Sequence changes in a nanobody directed at a SAM domain-containing protein

The target was a SAM domain-containing protein from Percomorphaceae, with the sequence: EAHQENAKSVQTEASEQSPKNWDESEVSTWLKSIGVKKQYIEKLYEEEVDGQILLALNEDFLKTKICMKAGPALLIIQKRDELLNSLEKPLEKKNMHATVCGHHDSLR

The starting nanobody, numbered sequentially along its chain like the target, was: DVQLQASGGGSVQAGGSLRLSCVASQNIEDLLAMGWYRQVPGSQRERVALIHGERIRYAGSVEGRFTISRDNAKNSIYLQMNNLKPEDSAVYYCRADDYRAYWGQGTQVTVSS

Backbone model:
């Protein structure tokens, strides 16, 4: 179902192949798409967080400089890391990564 | 989805003025940002002016000459372009940001020496 075969192509293969090339506005729209409240998005825009800075953010910066609560801060970090991980893996449609005998050693 | 309709382009001699308008299909107070970009053939679109929340930012090349404004009652933004230079010749696009970027149709601005 689901349009999962190459649905990843919907994730901005053109100008946004890598978050490192995003400007501040592109970061803002991505933040809204993952559920960040507008007030935090506006503060991040005011601090000129572009894609390179997004990739360098840590939870402490978000909580201390943006005064963001821990939940939203962790969300941003988690979703950013998920985005970067999906860009590194050649996501063959539904390749379903048959894990080796159910062991998770393939994580490293 | 946000639909945007830009207008107001035209031809003018250097030093002249033009005013662009962009009407959105929904309440622009609900959007993250609206602004103007321009593109010369063979180049990428460049940001000209942007309203994001309460902040207005301009490209350095137009600062002091262009003014972006917003009229919430008309769901519109405007770009007043004064002291136009031949380098300002381009197709101008209105953009809105919400869950993603939305683009209007371009309007041509041509500034002749």
């Amino acid at each position: 179902e689901a349009h999962q075969e190459n649905a990843k192509s919907v994730q901005t293969e053109a100008s946004e192949q890598s978050p490192k090339n995003w400007d501040e506005s592109e970061v803002s729209t991505w933040l809204k798409s993952i559920g960040v409240k507008k007030q935090y998005i506006e503060k991040l825009y005011e601090e000129e967080v572009d894609g390179q800075i997004l990739l360098a953010l840590n939870e402490d910066f978000l909580k201390t400089k943006i005064c963001m609560k821990a939940g939203p801060a962790l969300l941003i970090i988690q979703k950013r890391d998920e985005l970067l991980n999906s860009l590194e893996k050649p996501l063959e449609k539904k390749n379903m990564h048959a894990t080796v005998c159910g062991h998770h050693d393939s994580l490293r | 989805d946000v639909q945007l309709q830009a207008s107001g382009g035209g031809s003018v001699q250097a030093g002249g003025s033009l005013r662009l308008s962009c009407v959105a299909s929904q309440n622009i107070e609900d959007l993250l940002a609206m602004g103007w970009y321009r593109q010369v053939p063979g180049s990428q679109r460049e940001r000209v002016a942007l309203i994001h929340g309460e902040r207005i930012r301009y490209a350095g090349s137009v600062e002091g000459r262009f003014t972006i404004s917003r009229d919430n009652a008309k769901n519109s933004i405007y770009l007043q372009m004064n002291n136009l230079k031949p380098e300002d010749s381009a197709v101008y696009y209105c953009r809105a940001d919400d869950y993603r970027a939305y683009w209007g149709q371009g309007t041509q601005v041509t500034v002749s020496s």

All structures and binding effects described here were predicted by computation, and none was measured.

1. Our model estimated that D30→E/H52→N greatly diminished binding. In the parent sequence (the best design so far), CDR2 residue H52 hydrogen-bonded to target S28 and packed against it and Y45, whereas D30 in CDR1 only grazed target K32. Asparagine can hydrogen-bond but has no ring, which may have mattered, although the mutant could not be placed reliably on the target.

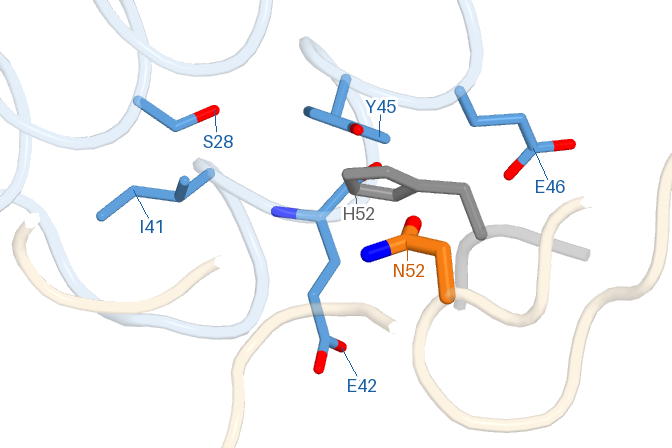
H52→N near target S28 and Y45, with the old side chain in gray, the new one in orange and target residues in blue. These views use one predicted model apiece and draw its polar contacts as dashes; the discussion ignores those that don't recur across predictions.

2. When D30→E/L31→K/D98→Q was modeled, the complex was strongly destabilized, and no dependable pose emerged. D98 in CDR3 had formed a salt bridge with target K32, which neutral glutamine cannot do. L31 in CDR1 had hydrogen-bonded through its backbone to target K38, so a lysine there may also have brought like charges together.

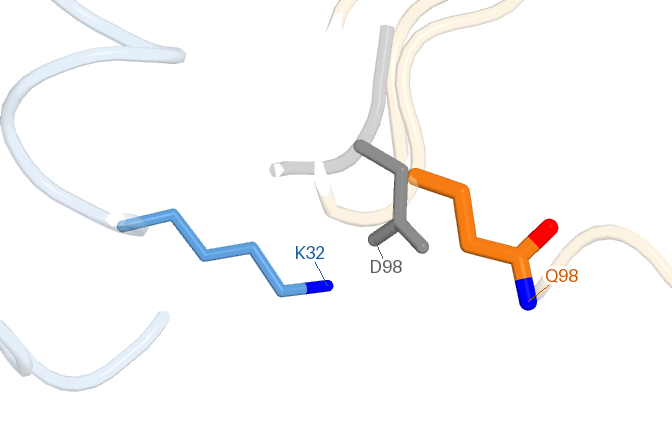
D98→Q beside target K32, overlaid on the parent pose.

3. In the D97→S/D98→Y/R100→Q mutant, the binder's hold on the target was predicted to be far weaker. These CDR3 residues had flanked target T29 and K32: D97 packed on T29, R100 brushed it, and D98 paired with K32. Losing that charge pair was again a plausible cause, but the pose was too uncertain to tell.

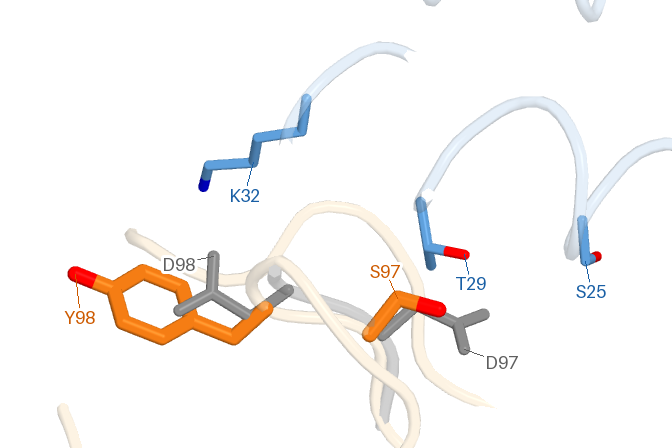
D97→S/D98→Y with target S25, T29 and K32, overlaid on the parent pose.

4. The calculation for H52→Y/G53→S suggested that it hurt binding, and left the binder's position unresolved. Neighboring G53 had made only marginal contact with target E42. Tyrosine kept a ring at position 52, but perhaps could not reproduce the histidine's hydrogen bond to target S28.

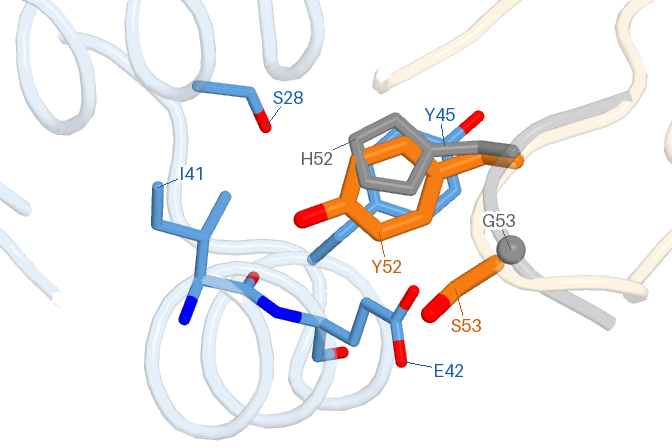
H52→Y/G53→S with target S28, E42 and Y45, overlaid on the parent pose.

5. Our model estimated that H52→W/G53→K/R100→N sharply reduced binding. Lysine might in principle have paired with target E42, but no credible complex was obtained. Two much larger side chains in CDR2 may have crowded the spot where H52 had met target S28 and Y45.

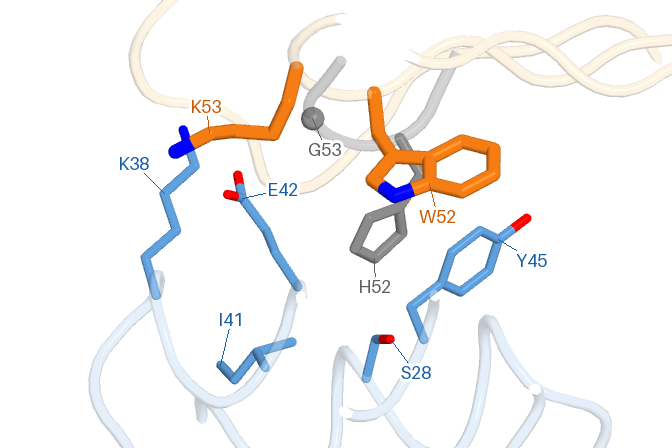
H52→W/G53→K with target S28, E42 and Y45, overlaid on the parent pose.

6. When H52→K/E54→D/Y99→E was modeled, the complex was much less stable and had no well-defined arrangement. E54 in CDR2 had made no lasting contact. The other changes replaced the H52 ring and the CDR3 ring of Y99, which had packed on target K32, with flexible charged groups, so lost packing may have contributed.

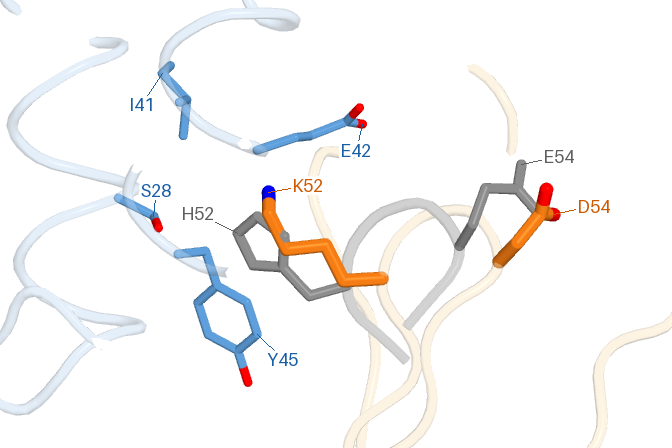
H52→K/E54→D with target S28, E42 and Y45, overlaid on the parent pose.

7. In the D97→S/D98→L/Y99→E mutant, the predicted hold on the target was far weaker. All three original residues had packed on target T29 or K32. The new glutamate apparently could not stand in for the D98 salt bridge, although there was no trustworthy pose to confirm this.

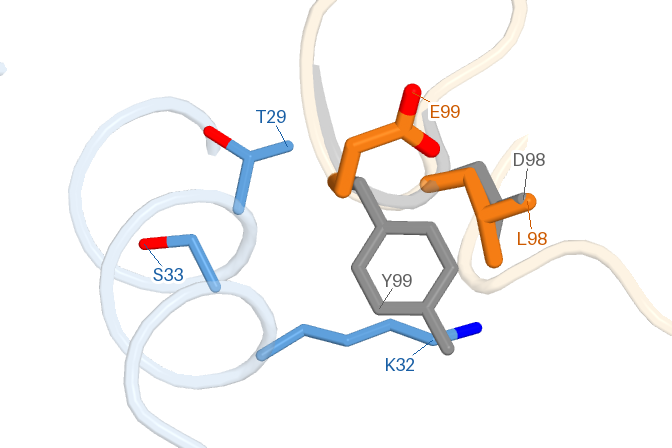
D98→L/Y99→E with target T29, K32 and S33, overlaid on the parent pose.

8. The calculation for L50→A/Y99→T suggested that it helped binding, and this mutant became the parent sequence. T99 retained the packing on target K32 and added S33, while A50 in CDR2 gave up the leucine's light contact with target S25 and Y45. A compact side chain at 99 may have fitted the helix better, though the two changes were not tested separately.

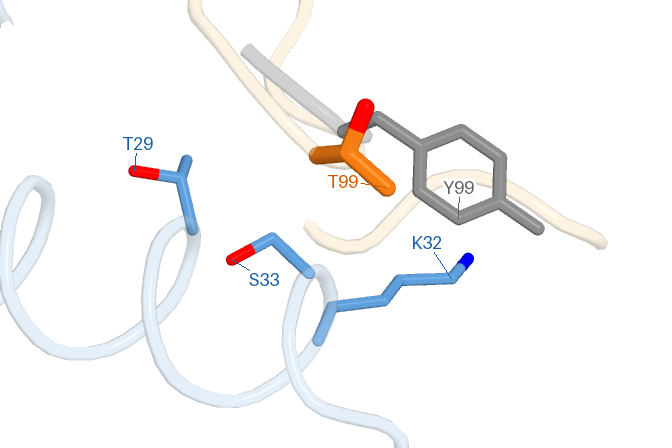
Y99→T with target T29, K32 and S33.

9. Our model estimated that R100→K/A101→I boosted binding, and both changes were carried forward. K100 brushed target Q11 and T29 as the arginine had. In CDR3, A101 had made no steady contact, whereas I101 just reached target V10, E26 and T29. The pose also shifted, and these faint contacts did not clearly explain the gain.

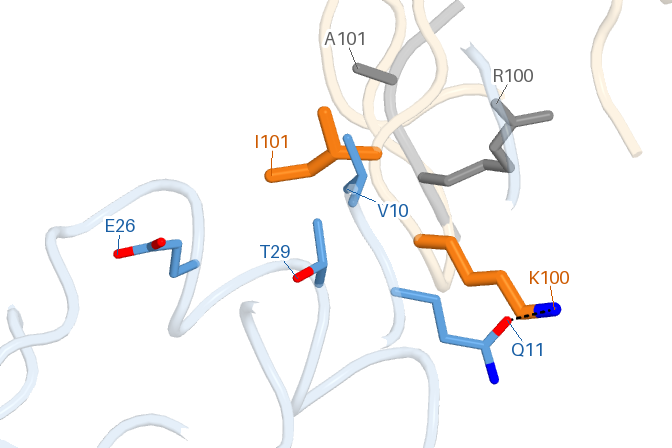
R100→K/A101→I with target V10, Q11, E26 and T29.

10. When R95→W/I101→P was modeled, the complex was severely destabilized and could not be positioned with confidence. R95 in CDR3 had only grazed target S25, and the contacts of I101 were equally light. Removing a positive charge near an acidic surface, or constraining the loop with proline, may have mattered more than those contacts.

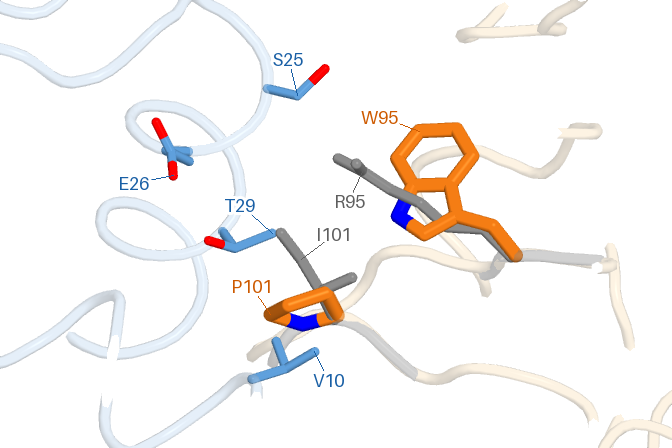
R95→W/I101→P with target V10, S25, E26 and T29, overlaid on the parent pose.

11. In the H52→F/G53→S/D97→Q mutant, the binder's hold was predicted to be far weaker. F52 packed on target S28 and Y45 but could not hydrogen-bond to S28. S53 gained a hydrogen bond to target E42, and Q97 bonded to target T29 and the S25 backbone. As the pose shifted, binder E29 and L31 lost their backbone hydrogen bonds to target K38, and binder L32 left target T29.

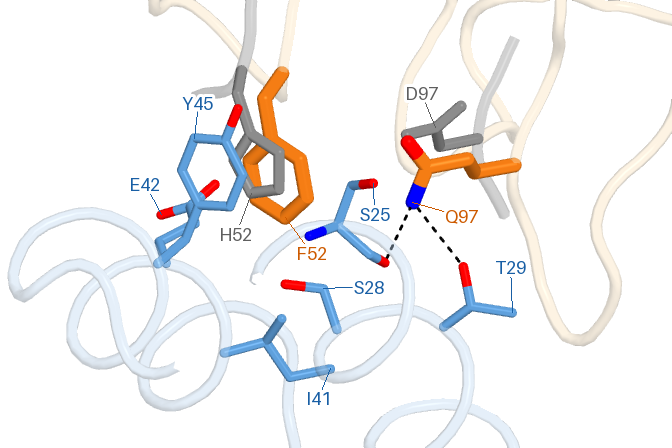
H52→F/D97→Q with target S25, S28, T29 and Y45.

12. The calculation for H52→F/D97→Q suggested that it hurt binding badly, so the previous loss had not required S53. Q97 hydrogen-bonded to target S25 and T29, and F52 packed on target S28, E42 and Y45. The pose again moved, drawing binder L32 off target T29. The missing hydrogen bond from position 52 to S28 was a likely liability, since no mutant lacking the histidine had fared well.

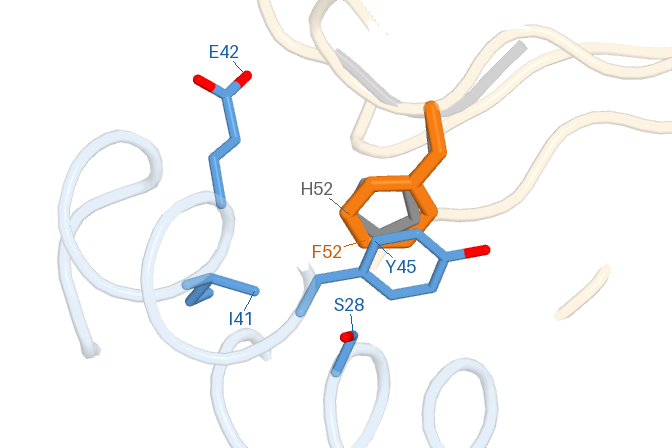
H52→F with target S28, E42 and Y45.

13. Our model estimated that G53→R/D98→E/K100→P greatly diminished binding, with no convincing pose. Glutamate preserved the charge that had paired D98 with target K32, but on a longer side chain. That extra length, a bulky arginine near target E42, or a proline in CDR3 could each have been responsible.

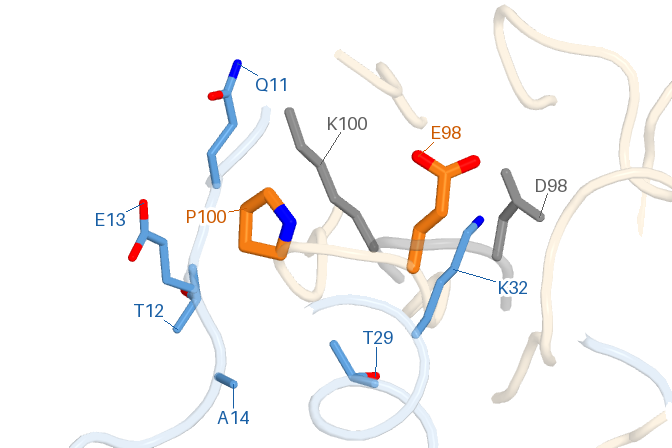
D98→E/K100→P with target Q11, T29 and K32.

14. When A50→I/G53→S/D97→Q was modeled, the complex was stabilized, and this mutant became the parent sequence. I50 restored light contact with target S25 and Y45, S53 hydrogen-bonded to target E42, and Q97 exchanged simple packing for hydrogen bonds to target S25 and T29. In the shifted pose, framework R47 formed salt bridges with target D23 and E24, and H52 packed on S28. The CDR1 contacts lost in mutant 11 were lost here too. That mutant differed only in having F52 and A50, which suggested that the new polar residues paid off with H52, I50 or both present.

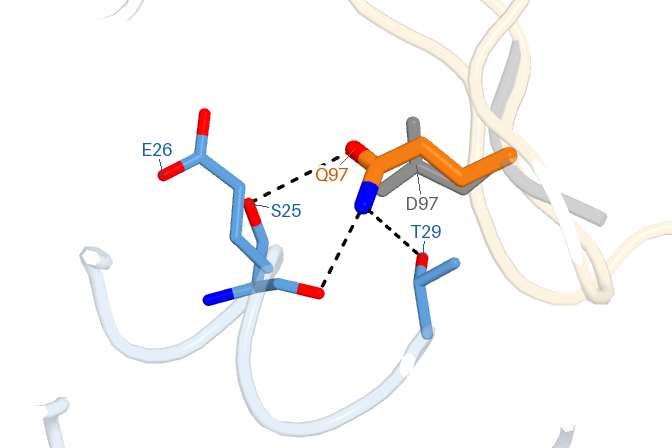
D97→Q with target S25, E26 and T29, the earlier binder overlaid on the new pose.

15. In the R57→K/T99→Q mutant, the predicted hold on the target was weaker. In CDR2, K57 kept the salt bridge to target E24 and the packing on Y45, but lost the arginine's packing on E24 and its hydrogen bond to the Y45 backbone. Q99 covered target K32 and S33 as threonine had, yet D98 no longer packed on K32. Lysine probably could not match the arginine's broad, multiply bonding tip, though either change may have contributed.

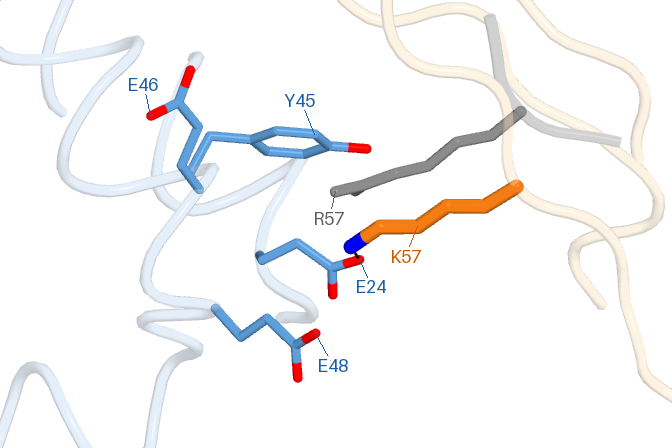
R57→K with target E24, Y45 and E46.

16. The calculation for L32→Y/S53→E/K100→V suggested that it hurt binding considerably. The pose shifted, with Y32 in CDR1 adding target K32 to the leucine's packing on S28, and V100 still only brushing target T29. E53 gained a salt bridge to target K38, but put a negative charge beside E42, where serine had hydrogen-bonded. That repulsion may have outweighed the new contacts.

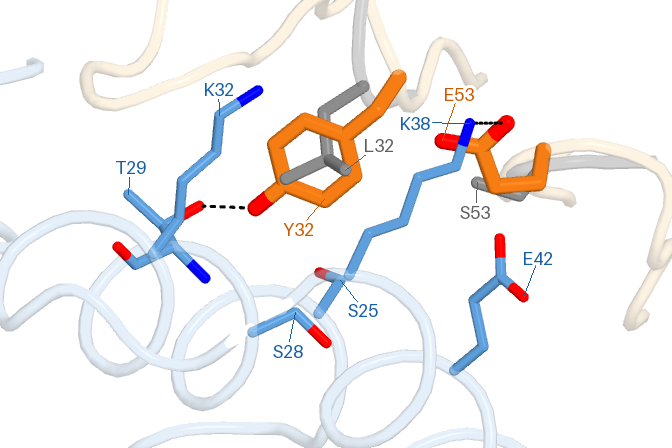
L32→Y/S53→E with target S28, K32, K38 and E42, the earlier binder overlaid on the new pose.

17. Our model estimated that L32→T/I50→G sharply reduced binding, and the binder found no reliable position. L32 had rested on target S28, and I50 lay at the edge of target S25 and Y45. Both changes removed hydrophobic bulk, and glycine may also have loosened the start of CDR2.

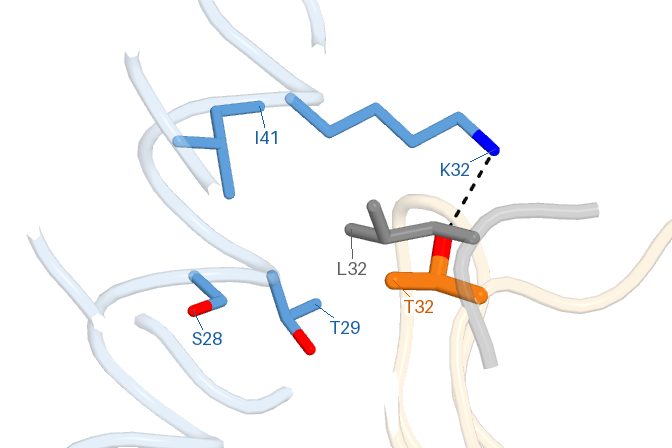
L32→T with target S28, T29 and K32.

18. When L32→M/S53→P was modeled, the complex was strongly destabilized and its geometry was uncertain. Methionine was a fairly conservative replacement for the leucine on target S28. Proline lacked the hydroxyl that had suited target E42 and may have distorted CDR2, making it the likelier, though unproven, cause.

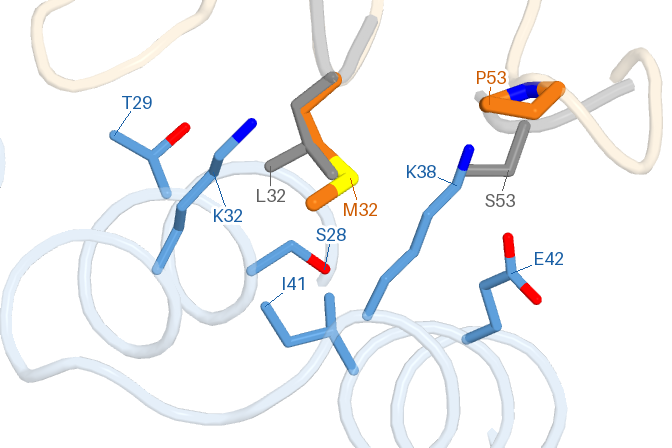
L32→M/S53→P with target S28, K38 and E42, overlaid on the parent pose.

The best design overall was mutant 14, which differed from the start by L50→I/G53→S/D97→Q/Y99→T/R100→K/A101→I. Its predicted binding was far better than the start's, and its interface was modeled with confidence.

Its sequence was: DVQLQASGGGSVQAGGSLRLSCVASQNIEDLLAMGWYRQVPGSQRERVAIIHSERIRYAGSVEGRFTISRDNAKNSIYLQMNNLKPEDSAVYYCRAQDTKIYWGQGTQVTVSS

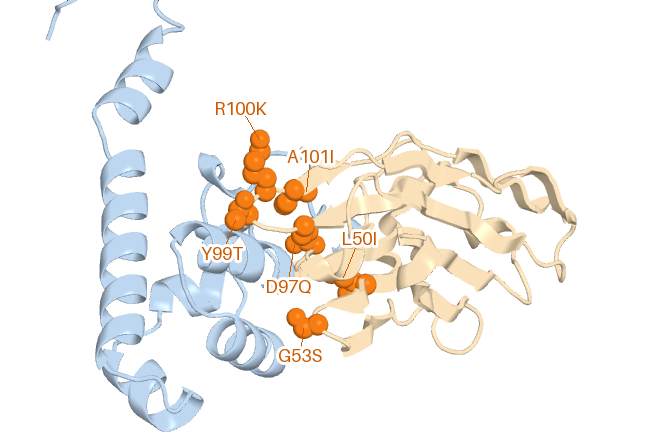
The whole final complex, with the target in pale blue, the binder in pale orange and side chains that differ from the start as orange spheres.

Taken together, the predictions favored a binder that met the target's acidic residues with arginines: R47 at D23 and E24, R57 at E24 and the Y45 backbone, R55 at E46, and R95 at E26. At the center, they favored histidine at 52 to bond with target S28 and pack on Y45, with leucine at 32 also resting on S28. Neutral hydrogen-bonding side chains suited position 53 (serine, facing target E42) and position 97 (glutamine, facing target S25 and T29) when H52 and I50 were present. Target K32 was best served by aspartate at 98 and a compact threonine at 99, which also reached target S33. Although most changes were tested only in combination, the predictions argued against replacing H52 or D98, exchanging R57 for lysine, placing bulky or charged residues at 53, and introducing proline into the contacting loops.